Substitutions in a minibinder against a phage integrase

The target is a phage integrase from Enterobacteriaceae.

Target sequence: MSKLPTGVEIRGRYIRIWFMFRGKRCRETLKGWEITNSNIKKAGNLRSLIVHEINSGEFEYLRRFPQSSTGAKMVTTRVIKTFGELCDIWTKIKETELTTNTMKKTKSQLKTLRIIICESTPISHIRYSDILNYRNELLHGETLYLDNPRSNKKGRTVRTVDNYIALLCSLLRFAYQSGFISTKPFEGVKKLQRNRIKPDPLSKTEFNALMESEKDRARTCGNLPFTQDFVTGNWQLWRGRMWISKRE

Starting binder sequence: MSLELIIKFYIIPVIKDTEMFIDLIEAAVKDKKLSKKDLLKEIKKLTKEYIEDIQWTTEDFLEDVEEWLRNQ

Folding the sequences together gives this model.
Amino acid sequence: MSKLPTGVEIRGRYIRIWFMFRGKRCRETLKGWEITNSNIKKAGNLRSLIVHEINSGEFEYLRRFPQSSTGAKMVTTRVIKTFGELCDIWTKIKETELTTNTMKKTKSQLKTLRIIICESTPISHIRYSDILNYRNELLHGETLYLDNPRSNKKGRTVRTVDNYIALLCSLLRFAYQSGFISTKPFEGVKKLQRNRIKPDPLSKTEFNALMESEKDRARTCGNLPFTQDFVTGNWQLWRGRMWISKRE
Amino acid sequence: MSLELIIKFYIIPVIKDTEMFIDLIEAAVKDKKLSKKDLLKEIKKLTKEYIEDIQWTTEDFLEDVEEWLRNQ
């Protein structure tokens, strides 16, 4: 008997898969799938496809699992809608990765961004042109220190503005990678004080090769019909001690 | 999200996990090939797995409650 594929579990007579989506560990039981080596391999392939769709921002939970309470929760929560919410979850994640001093500086920068962009702004409405408008506002707008008005300033240096915009783009890239937005508004945004880095398509040949190699992998077919219920043989799992260590 | 929805999203998976646990226990008891000793061992395993699933669901619920409290 082969090892179970990544993210595949056996619970009694049921095949279950698990995967990460929007920072949550999701579990889905594959009802009607008889425990066979073929179905276990198919479950592994399905899980790999789901992970790929999540990473590309194309995963639609309720389309794949219409009866899932986890899927319903994801739709109902509208998980991250506003810029303030994005900042909060990003900060929580980054606190485990960054030094205390770097995190303090970053939180101060986020405070300024939350004022410029407004915390309630829907992240799906932030376009490339909006980022350029925010950059202009950072360059020329007045910096107000409401708790210390004597520190008020007008405008910011180009380096400081570039740092703010880099942070904003990192937030939006995280939002895209996490499935909170379906567009890439950060793409193409350049620094004001740029040293020209290599052109975007330095490896056009690599880019074209990627486009060609992926073309036929998107098609999924060949599923067990649900009317093809198993009828025998599940007792081997009963005696065989299917064991999966929970990953922590 | 309202507290009522957070509780609903906790209760629904708890009920589903419990229904699965009951189904698996019933199947184990119906298997005439198991000795009493082997049946007990299987029930202990199924119970441990059920507790783990409930723990996971409870952790998700508490995370949602914490977020709800921050937004009050």

All structures and binding outcomes here are computed predictions, and none is a laboratory measurement.

Q: What does K16→E, in the binder's first helix, do?

A: Predicted binding is stronger, and this mutant becomes the best design so far. The lysine hydrogen-bonds to the backbone of target Q67, whereas the glutamate bonds to target S69. The binder also shifts, so that its W56 gains a backbone hydrogen bond and its D60 a salt bridge, both with target R25. The benefit may therefore arise partly away from the substitution.

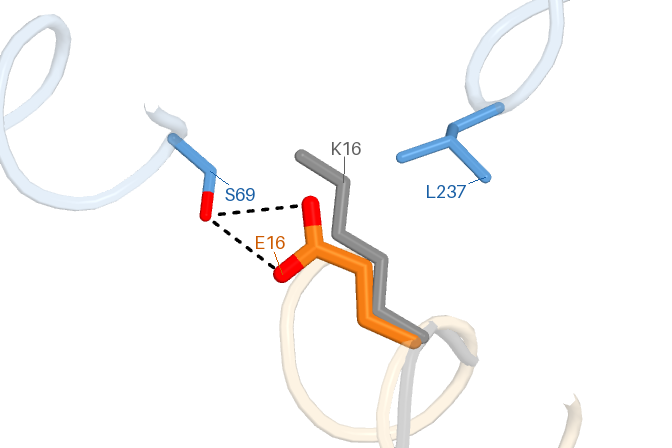
K16→E is shown with the old binder overlaid on the new pose, the old side chain gray, the new one orange, and target S69 and L237 blue. The close-ups each come from a single predicted structure, whose polar contacts are dashed; the discussion ignores those that don't recur across predictions.

Q: How does E49→Y, in the binder's second helix, fare?

A: It is predicted to be tolerated, with no gain, so E49 stays. The binder moves, but glutamate and tyrosine both rest against target R11. That contact apparently does not require a negative charge.

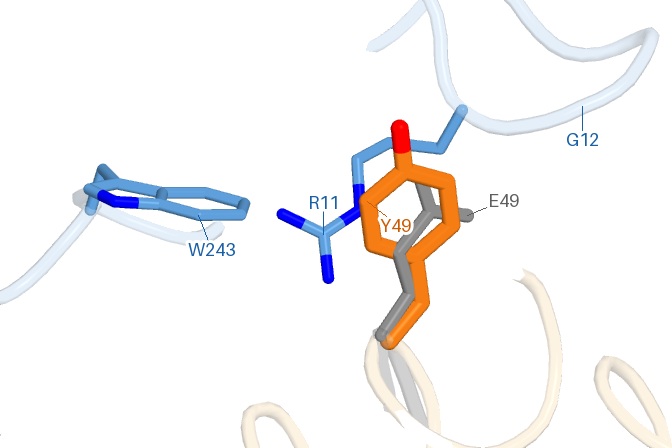
E49→Y is overlaid on the new pose with target R11, G12 and W243.

Q: What follows from E4→S, early in the binder's first helix?

A: Predicted binding is essentially unchanged, and the substitution is not kept. Neither side chain has a lasting contact with the target. The pose adjusts and brings binder K8 against target W235, without evident benefit.

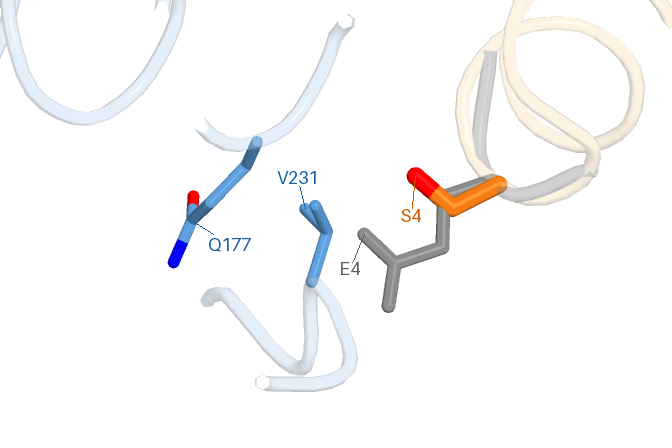
E4→S is overlaid on the new pose with target Q177 and V231.

Q: What happens with P13→Q, within the binder's first helix?

A: This mutant is far superior by the score and becomes the best design so far. The proline has no consistent target contact, and the glutamine only grazes target S69, T70 and K73. As the binder resettles, its M1 meets target K73, its D23 packs against target Y14, and its E67 forms a salt bridge with target K24. Proline cannot donate a backbone hydrogen bond and tends to kink helices, so a more regular helix is a plausible reason for the gain.

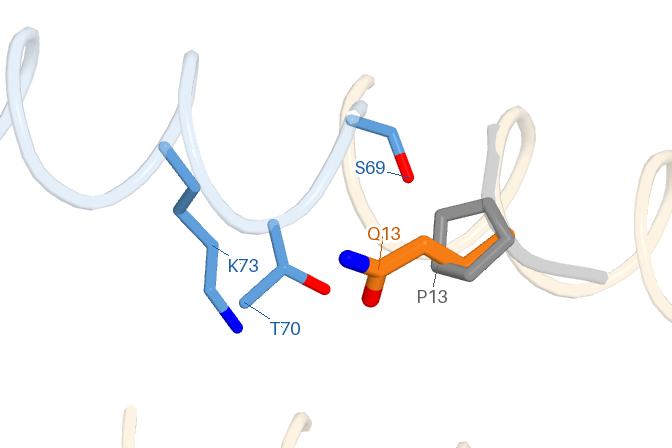
P13→Q is overlaid on the new pose with target S69, T70 and K73.

Q: What comes of pairing L5→A with E49→K in the binder?

A: The pair is predicted to be severely damaging and is dropped. Binder L5, in the first helix, nestles against target F174, S178 and F180, and alanine keeps none of these contacts. In the shifted pose, binder F9 trades target A72 and T76 for T70, and binder I12 leaves target I93. The new lysine still lies against target R11, placing like charges together. Lost hydrophobic packing and repulsion are both plausible causes, and this mutant cannot separate them.

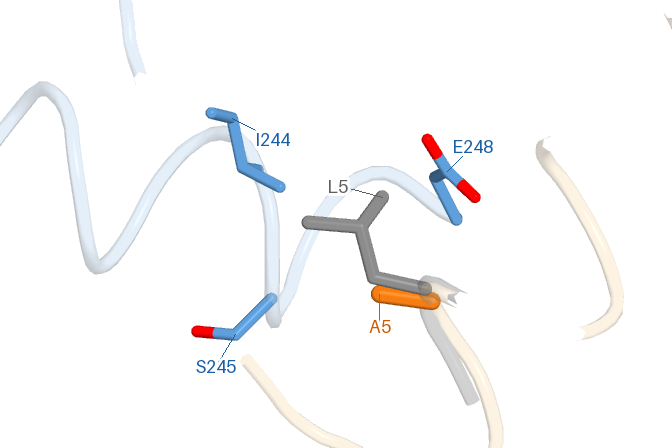
L5→A is overlaid on the new pose with target I244, S245 and E248.

Q: How does the binder respond to M20→E in its first helix?

A: Predicted binding stays about level, so M20 remains. Methionine packs against target Y14 and T29. Glutamate keeps the Y14 contact, hydrogen-bonds to T29 and adds a salt bridge with target R16, while binder D23 loses its packing with Y14. The new polar bonds may only repay the cost of stripping water from a charged group.

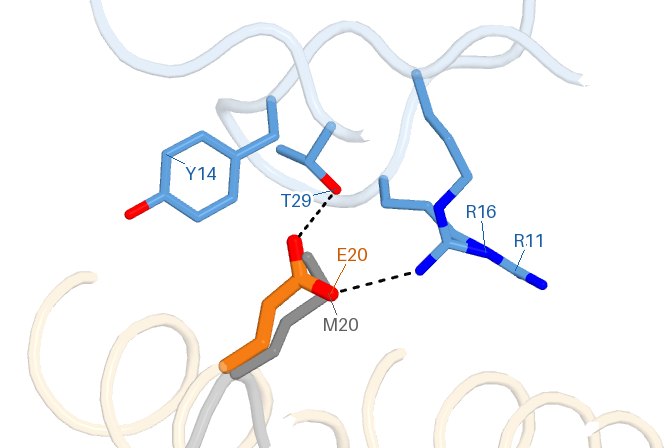
M20→E is shown with target R11, Y14, R16 and T29.

Q: What is the effect of D53→Y in the binder's second helix?

A: Predicted binding is much weaker, and D53 is retained. The aspartate forms salt bridges with target R11, R16 and R27. Tyrosine lies against R11 and R16 and hydrogen-bonds to R16, but offers the arginines no countercharge. The binder shifts, its E49 and E52 lose contacts with target R11, and its W56 loses the backbone bond to target R25. A compact acid here seems to anchor the surrounding interface.

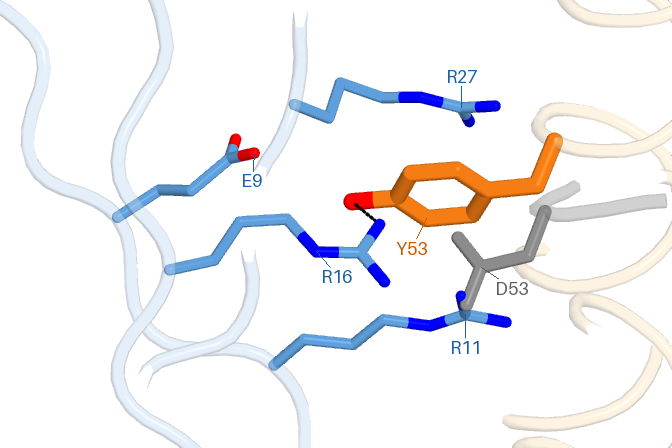
D53→Y is shown with target E9, R11, R16 and R27.

Q: How do the binder substitutions F9→L and E49→Q fare together?

A: The mutant is far inferior by the score, and neither is kept. Binder F9, in the first helix, spans A72, K73 and T76 on a target helix, while leucine reaches only K73. Binder M1 also loses target K73. Glutamine at position 49 preserves the packing against target R11. Loss of the broad aromatic ring is the likelier cause, although neither substitution is tested alone.

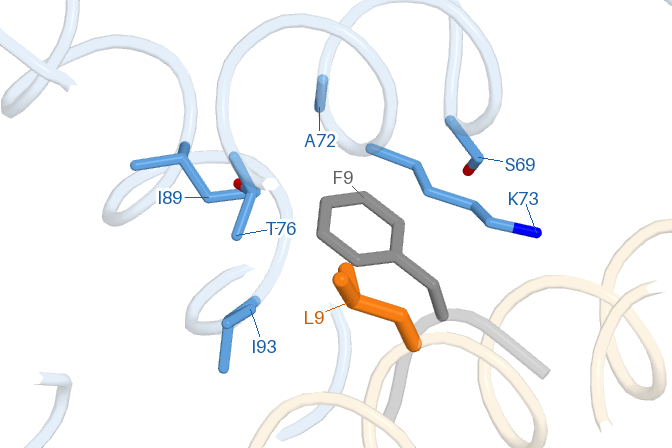
F9→L is shown with target S69, A72, K73, T76, I89 and I93.

Q: What about Q13→E combined with E49→L in the binder?

A: The combination is predicted to be tolerated, leaving the best design so far as it is. Glutamate turns the glutamine's glancing contact with target K73 into a salt bridge. Leucine maintains the packing against target R11 and adds a backbone hydrogen bond to it. These contacts look favorable, so they do not explain the level result.

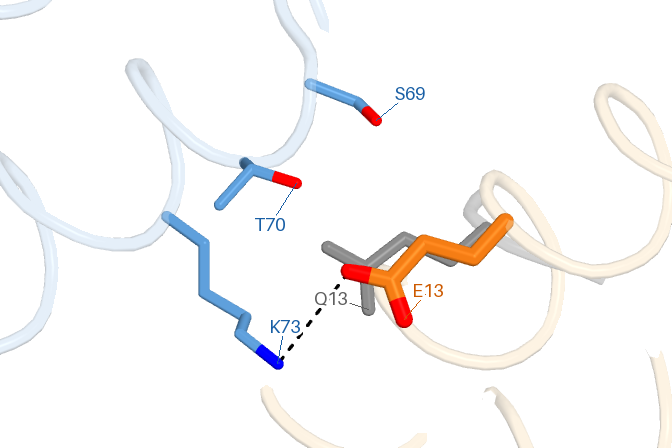
Q13→E is shown with target S69, T70 and K73.

Q: What results when the binder carries both I15→V and D53→R?

A: Predicted binding is far weaker, and both are discarded. Before the change, binder I15 in the first helix packs against target T96, W238 and M242, and binder D53 pairs with target R11, R16 and R27. The mutant cannot be placed reliably on the target, so its contacts are unknown. An arginine facing those arginines would probably be repelled, though the smaller valine may contribute too.

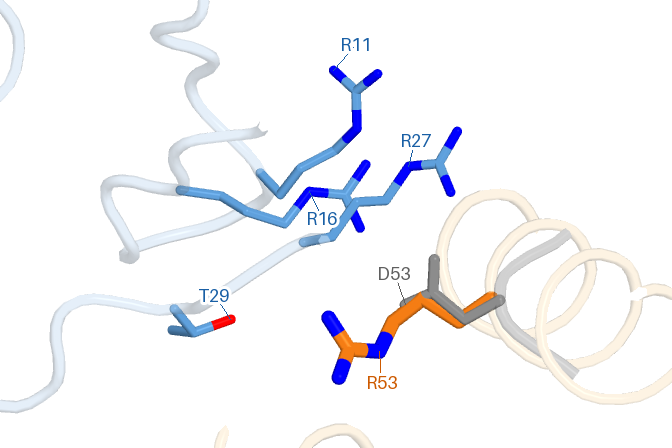
D53→R is shown with target R11, R16, R27 and T29.

Q: What does M1→D do in the loop that begins the binder?

A: It is predicted to be neutral, and M1 stays. Methionine lies along target K73, T76 and T77, whereas aspartate finds no stable partner. With the change in pose, binder L5, F9 and I12 also lose target F174, T76 and I93, respectively. The contacts do not reveal why this costs so little, but the terminal methionine appears dispensable.

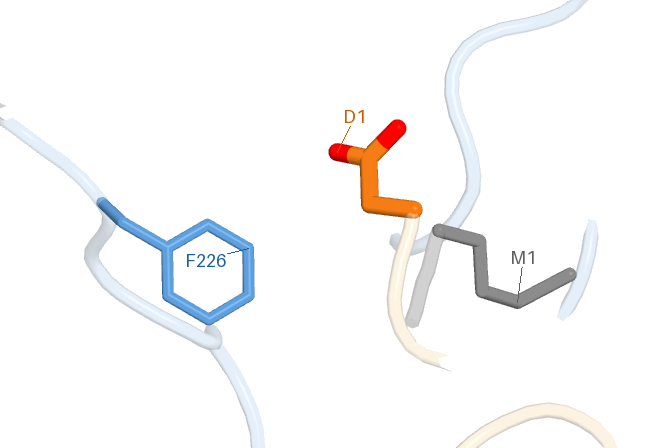
M1→D is overlaid on the new pose with target F226.

Q: What happens when L24→N, in the binder's first helix, accompanies E49→Y?

A: The pair is predicted to be advantageous, and both enter the best design so far. Leucine rests against target G12 and Y14. In a shifted pose, asparagine keeps the Y14 contact and hydrogen-bonds to the backbone of target R11 and R13, which a leucine side chain cannot do. Tyrosine packs against target R11 and makes a backbone hydrogen bond with it. Since E49→Y alone is neutral in an earlier design, the asparagine probably matters, though the two may act together.

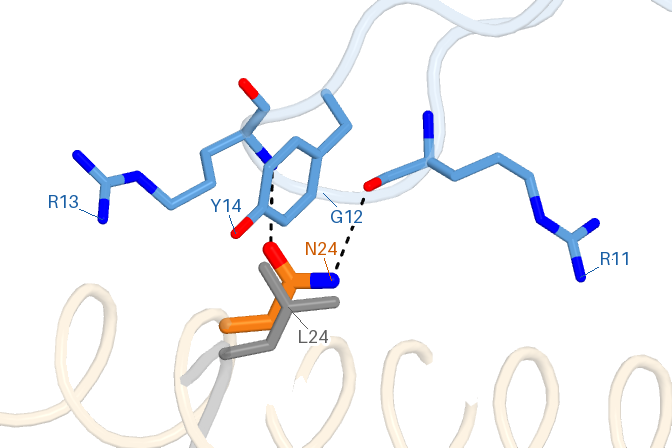
L24→N is shown with target R11, G12, R13 and Y14.

Q: How does D64→E, late in the binder's second helix, compare?

A: The mutant is about equal by the score and is not carried forward. Aspartate forms salt bridges with target K24 and K73. The longer glutamate gives up K24 but both pairs with and packs against K73, which seems an even exchange.

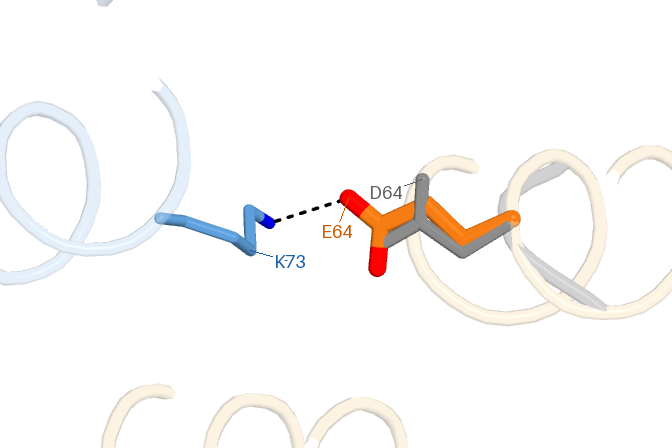
D64→E is overlaid on the new pose with target K73.

Q: What follows from E16→M in the binder's first helix?

A: Predicted binding is weaker, so E16 stays. In the best design so far, this glutamate hydrogen-bonds to target S69 and forms a salt bridge with target K92. Methionine merely brushes target Q67 and S69, and binder F9 slips off target T76. With glutamate preferred over both lysine and methionine, the site appears to suit a negatively charged hydrogen-bond acceptor.

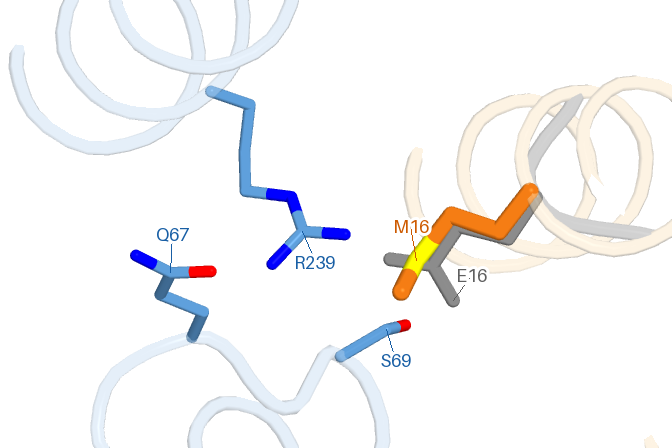
E16→M is overlaid on the new pose with target Q67, S69 and R239.

Q: What is the effect of D23→T in the binder's first helix?

A: The substitution is predicted to be tolerated, but brings no gain and is not kept. Aspartate hydrogen-bonds to target Y14 and packs against it, while threonine retains just the hydrogen bond. A small polar residue seems sufficient here, with or without a charge.

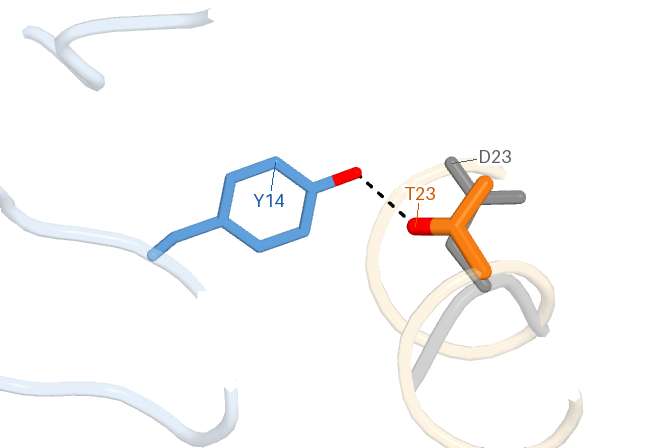
D23→T is shown with target Y14.

The best design overall carries P13→Q, K16→E, L24→N and E49→Y. It is far superior to the starting binder by the score, and its interface is predicted with confidence.

Final binder sequence: MSLELIIKFYIIQVIEDTEMFIDNIEAAVKDKKLSKKDLLKEIKKLTKYYIEDIQWTTEDFLEDVEEWLRNQ

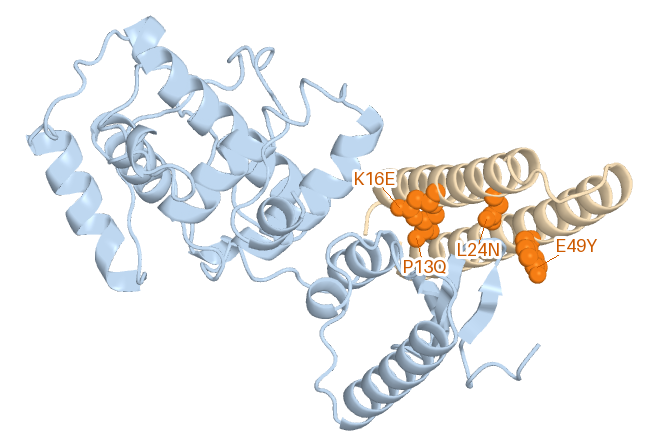
The whole final complex is shown with the target pale blue, the binder pale orange, and the side chains that differ from the start as orange spheres.

Against this target, the predictions favor an acidic second helix facing a basic surface. Binder D53 is central, pairing with target R11, R16 and R27. Around it, binder E52, E59, D60, D64 and E67 meet target arginines and lysines, and binder W56 lies against target R25 and R27. Binder position 49 is more permissive, with glutamate, tyrosine and leucine all packing against target R11 in designs that hold their predicted binding.

On the binder's first helix, the predictions favor glutamine over proline at position 13, glutamate at 16 for target S69 and K92, and asparagine at 24, alongside Y49, for the backbone of target R11 and R13. They also appear to favor large hydrophobic residues at binder positions 5 and 9, against target F174 and the helix bearing target A72, K73 and T76, though that evidence comes from paired substitutions. Binder positions 1, 4, 20, 23 and 64 accept the alternatives tried, and an extra salt bridge does not by itself ensure stronger predicted binding. The binder features to avoid are proline at 13, lysine or methionine at 16, a bulky replacement for the acid at 53 and, probably, smaller side chains at 5 and 9.